The starting design is a 121-residue nanobody against the MsrB domain of peptide methionine sulfoxide reductase MsrA/MsrB from Streptococcus pyogenes serotype M3. All structures and outcomes here come from computation, not from an assay.

Target sequence: ATEIKAKLSADEYRVTQKNETEKAFSNRYWDSFDAGIYVDVVTGEPLFSSKDKFESGCGWPSFSRPISPDVVRYKEDKSFNMTRTEVRSRSGNSHLGHVFTDGPKDQGGLRYCINSLSITFIPK

Starting nanobody: EVQLVESGGGLVKPGGSLRLSCAASGFTFSDYIMAWFRQAPGKEREFVSAIDDDGNGHYVDSVKGRFTISRDNAKNSLYLQMNSLRAEDTAVYYCAAYNDLILPHSGYEYWGQGTLVTVSS

The predicted pose of the binder on its target:
């Protein structure tokens, strides 16, 4: 915790370690479609590829799948009298965001809605 | 009961203009992100533009410089000014509402029935 706190900005720490969420449309990657990969801000492990990124209109970066199925973990989130599926990174145990079933049908129907502060872009 | 009712659609020639309106009721309009989506025949619904509760507009690249989103919180109304219309803008346009602070990431909760825009010679 102390080591992670020293490596992250205050906002990165709050989002990844304290499960805070960025404001829609006011985050780094919601409208970015440059070629490359998105890595865990804590550990640098690859999490998402630009090839899987799409525009959902929800105000955060959205992906149809992780770069590999084993890089994320899932937890049930029952807040607000609703059930959502939280997505966390396996390597950093970072809060990444949530996954939903309203994504593009031709890519498997999933939408990973991910906080920009949980990831860092590495260009191709 | 939440209602979003779109109007202003119609038939227009390429290069023309239309102004869409959406009348909202049943929720605190000023607290919501408001958006326009569109669905062309045979295609999935796609995002066009959003305006946040602070009044900042956001657009997909294909409509930047041609479309302008706006809102009037006193009238509970959302607008889309569409200029320089092209055939590929032909679609049913939907008004949508989302409070990202109540349930972040979850997406748009309320949807209208749509208004048809046809751009044809």
């Amino acid at each position: 915790a102390t080591e992670i706190k020293a490596k992250l900005s205050a906002d990165e720490y709050r989002v990844t370690q304290k499960n805070e969420t960025e404001k829609a449309f006011s985050n780094r990657y919601w409208d970015s479609f440059d070629a490359g990969i998105y890595v865990d801000v804590v550990t640098g492990e690859p999490l998402f590829s630009s090839k899987d990124k799409f525009e959902s209109g929800c105000g955060w970066p959205s992906f149809s799948r992780p770069i590999s199925p084993d890089v994320v973990r899932y937890k049930e989130d029952k807040s607000f009298n609703m059930t959502r599926t939280e997505v966390r990174s396996r390597s950093g145990n970072s809060h990444l965001g949530h996954v939903f079933t309203d994504g593009p049908k031709d890519q498997g129907g999933l939408r990973y809605c991910i906080n920009s502060l949980s990831i860092t872009f590495i260009p191709k | 009961e939440v209602q979003l009712v779109e109007s202003g659609g119609g038939l227009v020639k390429p290069g023309g203009s239309l102004r869409l309106s959406c009348a909202a009721s049943g929720f605190t309009f000023s607290d919501y992100i408001m958006a326009w989506f569109r669905q062309a025949p045979g295609k999935e619904r796609e995002f066009v533009s959003a305006i946040d509760d602070d009044g900042n507009g956001h657009y997909v690249d294909s409509v930047k410089g041609r479309f302008t989103i706006s809102r009037d919180n006193a009238k509970n109304s959302l607008y889309l000014q569409m200029n320089s219309l092209r055939a590929e803008d032909t679609a049913v346009y939907y008004c949508a509402a989302y409070n990202d602070l109540i349930l972040p990431h979850s997406g748009y909760e309320y949807w209208g029935q749509g208004t048809l825009v046809t751009v044809s010679s």

Numbering is sequential along each chain, not by an antibody scheme. The binder's CDR3 places H105 in a pocket lined by target T21, W60, G97, F100 and C113, while binder Y98 rests on target W60 and binder Y108 on target G57. Alongside, the binder's I33, F47, A50 and H58 gather around target F25.

## H105L and S106I

This double mutation in CDR3 scores below the start. Leucine still occupies the pocket but cannot make the histidine's hydrogen bonds to target H98 and N115, while isoleucine adds contact with target M82. The lost polar pairing is a plausible cost, though the two mutations are not separated.

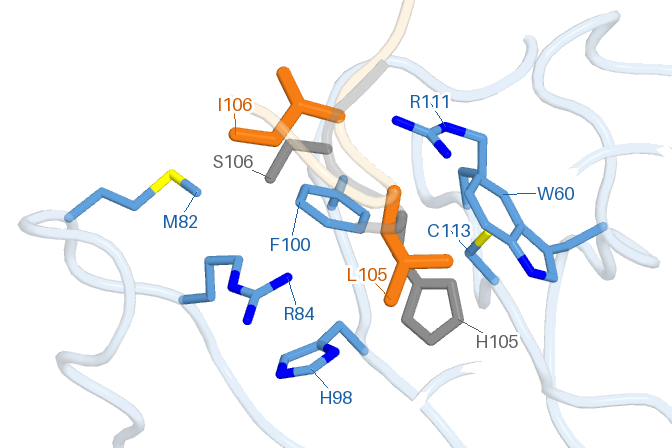
H105L and S106I near target W60, M82, H98 and F100, with old side chains gray, new ones orange and target residues blue. The close-ups each come from a single predicted structure, whose polar contacts are dashed; the text goes by what most predictions agree on, which may be fewer bonds.

## P104E

With P104E in CDR3, computed binding goes down. Proline lies against target T21; glutamate keeps that contact and hydrogen-bonds to target H95, H98 and N115. Burying a carboxylate there may cost more than those bonds repay, and the binder also loses its Y98 contact with target W60.

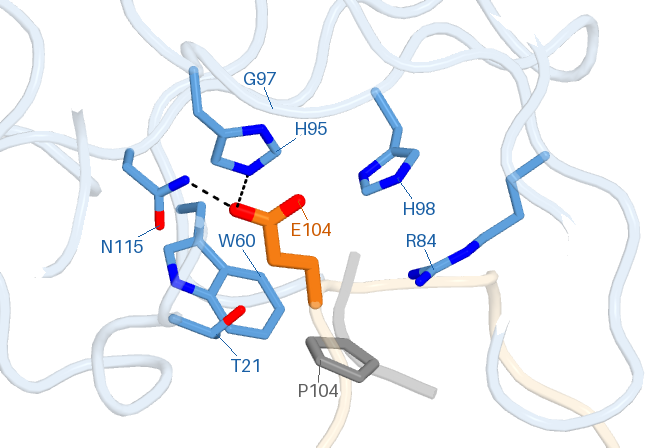
P104E among target T21, H95, H98 and N115.

## Y108F

The CDR3 variant Y108F ranks far lower than the start. The ring stays on target G57 and picks up C58, but the hydrogen bond to the G57 backbone disappears. Since only a hydroxyl is removed, that bond looks like an important anchor to this target loop.

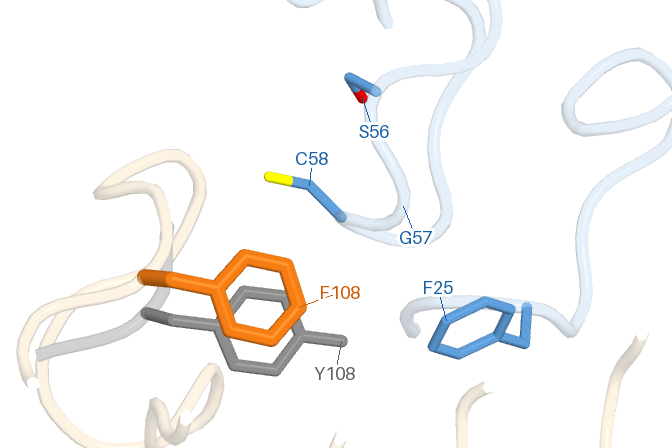
Y108F beside target S56, G57 and C58.

## I102E and L103Q

Together, I102E and L103Q are predicted to be deleterious. CDR3 position 102 only grazes the target before and after. Glutamine retains the leucine's contact with target M82 and adds hydrogen bonds to T21 and R84, but polar links to target K23, A24 and K105 are lost elsewhere. Neither mutation can be singled out.

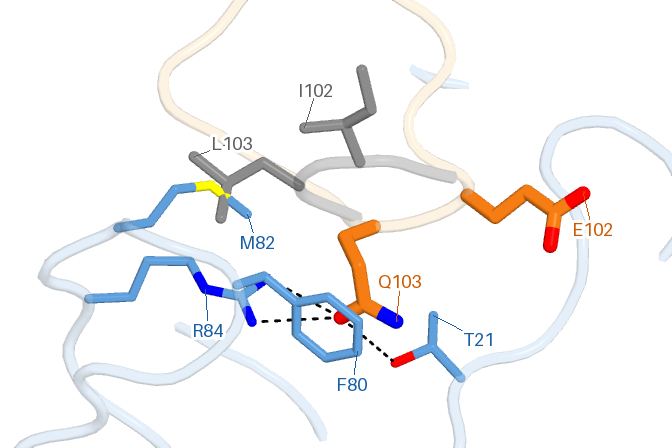
I102E and L103Q with target T21, F80, M82 and R84.

## A50H

A50H, in CDR2, sends computed binding sharply down. Alanine sits directly against target F25, and with histidine the nanobody cannot be placed reliably. There are no new contacts to read, but the likely problem is too little room for a ring.

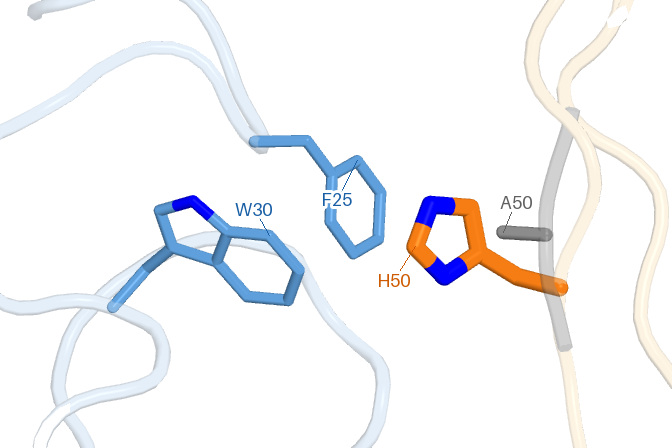
The A50H site with target F25 and W30.

## H58S

H58S is predicted to be neutral, so the start remains the current lead. Serine touches target F25 and W30 as histidine does, suggesting that this CDR2 position does not need the imidazole.

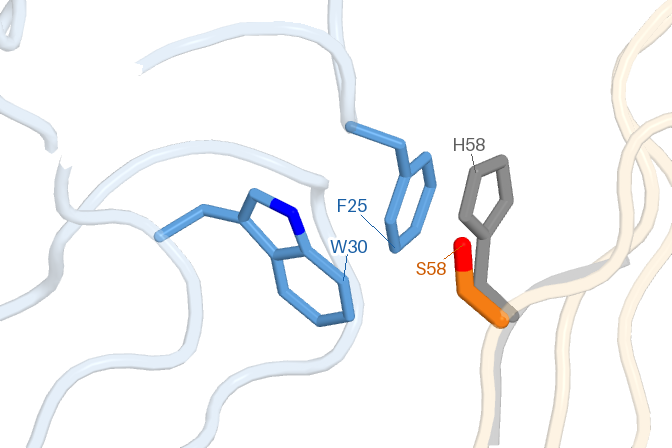
H58S next to target F25 and W30.

## H58V and H105L

Combining H58V with H105L gives a variant that scores far below the start. No dependable pose emerges to show what replaces the histidines' contacts. Disturbing the target's F25 patch and its pocket at once may be too much, but neither mutation is tested alone.

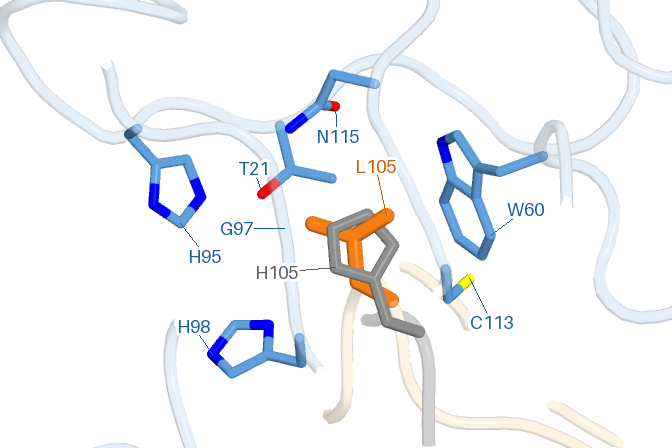
The H105L site with target W60, H98, C113 and N115.

## I102W

The I102W variant is expected to be a weaker binder than the start. Isoleucine just brushes target F80, whereas tryptophan lies along target T21, E22 and K23. The pose shifts and binder I33 leaves target F25, as though the bulky indole gains its new seat at the expense of the existing fit.

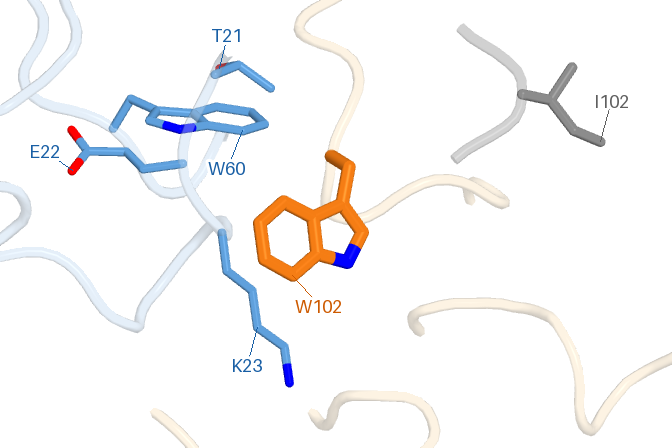
I102W near target T21, E22 and K23, with the old binder laid onto the new pose.

## L103E and S106H

L103E with S106H probably ranks lower than the start. Glutamate keeps the leucine's contact with target M82, and histidine adds its own while preserving the serine's contacts with target F100 and R111. Charge beside methionine may be unfavorable, and binder F47 comes off target F25, but the cause is uncertain.

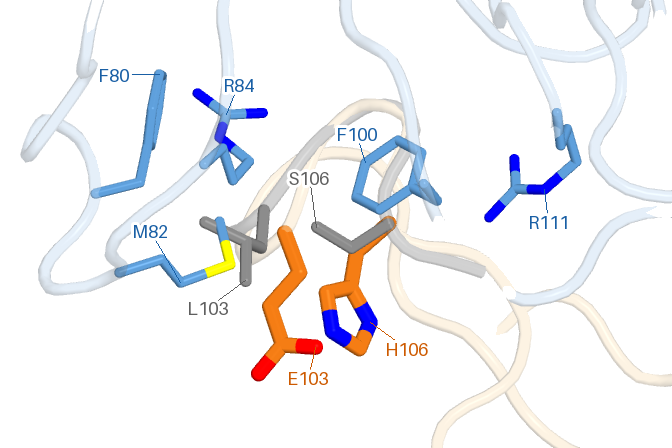
L103E and S106H with target M82, F100 and R111.

## Y98M

Computed binding goes up with Y98M, and this variant becomes the current lead. The CDR3 side chain trades contact with target W60 for C58, where a flexible methionine may fit better than a rigid ring. A salt bridge also forms between binder D54 and target K23, but it appears in several lower-ranking variants too and is unlikely to explain the gain.

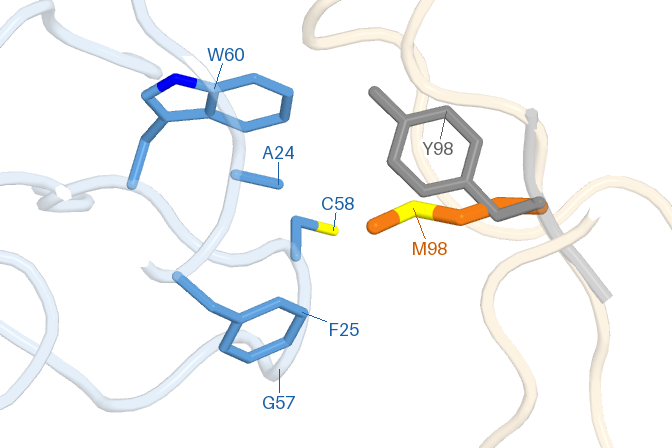
Y98M beside target G57, C58 and W60.

## P104E on the Y98M background

Added to the current lead, P104E scores about level with it and is not kept. Like proline, glutamate touches target F80, and it now hydrogen-bonds to target T21 instead of reaching H95 and H98. This different placement may be why the earlier penalty is absent.

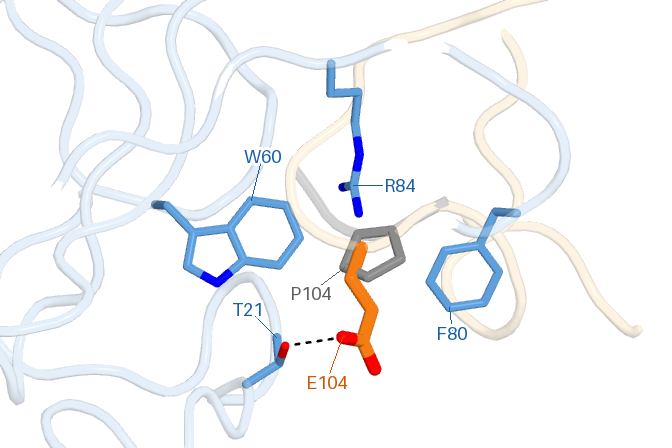
P104E with target T21, F80 and R84.

## P104E and G107P

Pairing P104E with G107P is predicted to be beneficial, and both join Y98M in the current lead. Glutamate hydrogen-bonds to target T21 and now forms a salt bridge with R84. Where glycine makes only glancing contact, proline rests on target F100 and may also stiffen CDR3. Because P104E alone is neutral on this background, the gain appears to need G107P, either by itself or through positioning the glutamate.

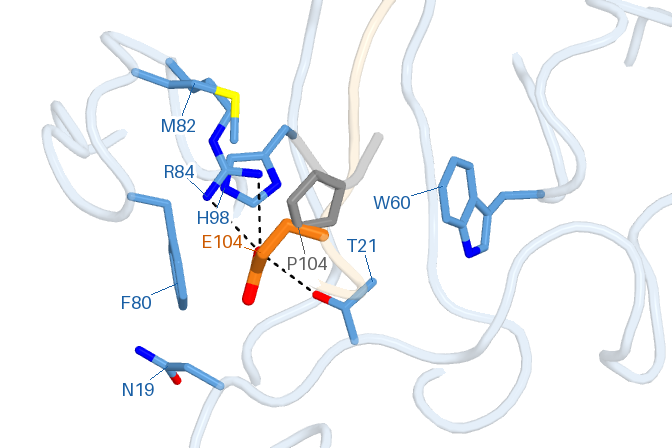
P104E amid target T21, F80, M82 and R84.

## I102Y

I102Y scores slightly above the current lead and is carried forward. Isoleucine already contacts target F80 in this background, and tyrosine stays there, perhaps offering a better aromatic match. Binder F47 also regains target F25, so the small gain may not be purely local.

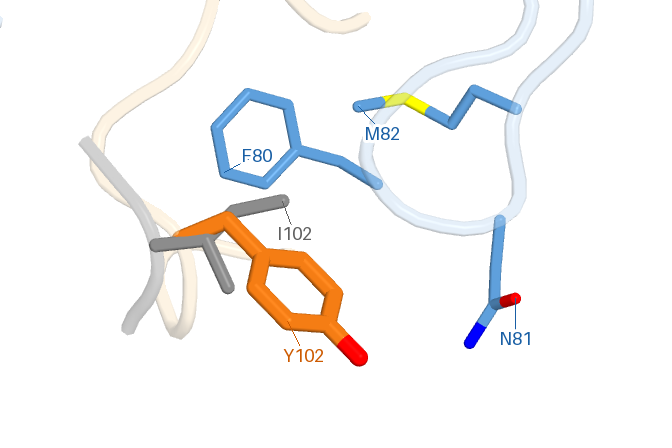
I102Y near target F80, N81 and M82.

## N99E and L103S

The variant carrying N99E and L103S is expected to be a much weaker binder than the current lead. Binder position 99 has no persistent target contact either way. Serine 103 hydrogen-bonds with target T21, which leucine only skims, but binder E104 loses its own bond to T21 and binder Y102 leaves target F80. CDR3 seems to rearrange, and either mutation could be responsible.

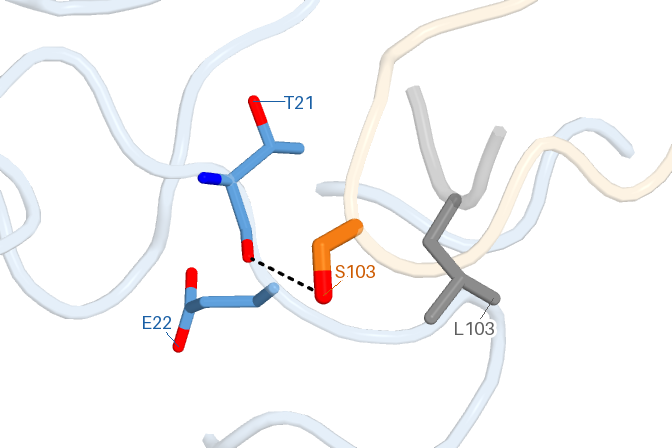
L103S beside target T21 and E22.

## E104M

Computed binding holds roughly steady with E104M, which is not adopted. Methionine gives up the hydrogen bond to target T21 and the salt bridge to R84, and lies against target F80 and M82. Nonpolar contact apparently compensates, so the charge is not essential.

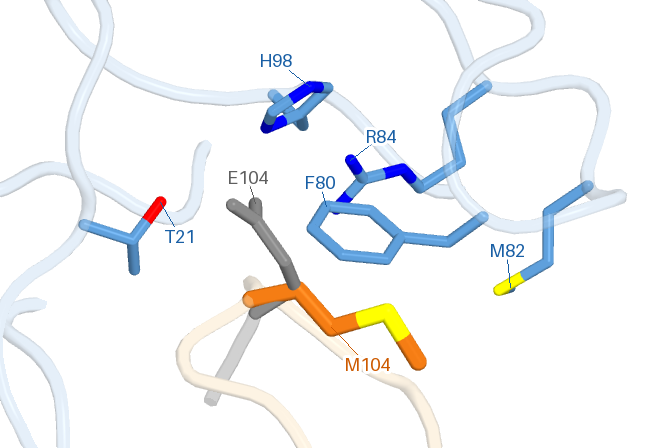
E104M with target T21, F80, M82 and R84.

## L101T

L101T ranks alongside the current lead, which stays as it is. Neither leucine nor threonine at this CDR3 position engages the target consistently, which fits the lack of effect.

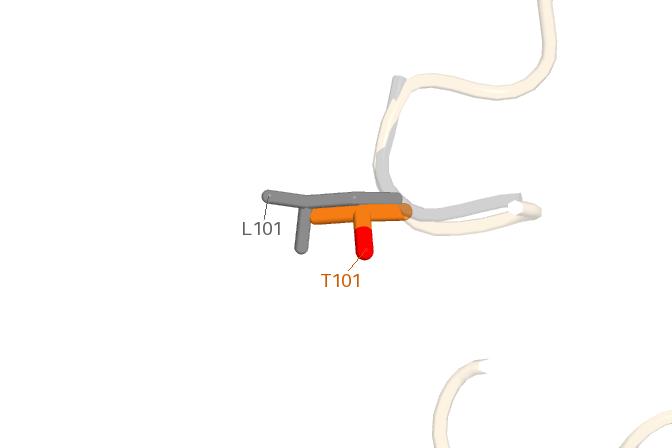
L101T, with no target residue close enough to be drawn.

## What the predictions favor

The best design carries Y98M, I102Y, P104E and G107P. It ranks far higher than the start, and its interface is predicted with confidence.

Final sequence: EVQLVESGGGLVKPGGSLRLSCAASGFTFSDYIMAWFRQAPGKEREFVSAIDDDGNGHYVDSVKGRFTISRDNAKNSLYLQMNSLRAEDTAVYYCAAMNDLYLEHSPYEYWGQGTLVTVSS

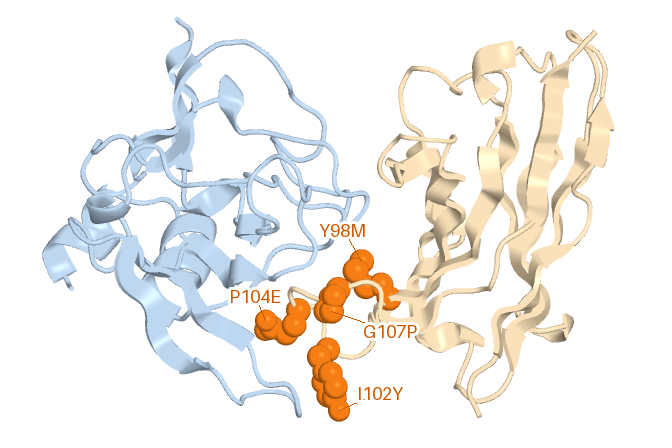
The whole final complex, with the target pale blue, the binder pale orange and side chains that differ from the start as orange spheres.

The predictions favor keeping two polar anchors in the binder's CDR3: Y108, with its hydroxyl on the target G57 backbone, and H105, bonded to target H98 and N115. The case for H105 is less direct, as it is only mutated in pairs. Around them, the preferred binder has a flexible methionine at 98 against target C58 and W60, proline at 107 on target F100 and, by a small margin, tyrosine at 102 on target F80. In that setting, binder position 104 accepts glutamate or methionine, and 101 tolerates threonine.

Around target F25, the predictions favor a small alanine at binder position 50 and allow histidine or serine at 58. The binder changes to avoid are bulk at 50, tryptophan at 102 and loss of the hydroxyl at 108. Polar replacements for binder L103 also warrant caution, though they are tested only in pairs. Extra hydrogen bonds are no guarantee of stronger predicted binding here, especially when established contacts are lost along the way.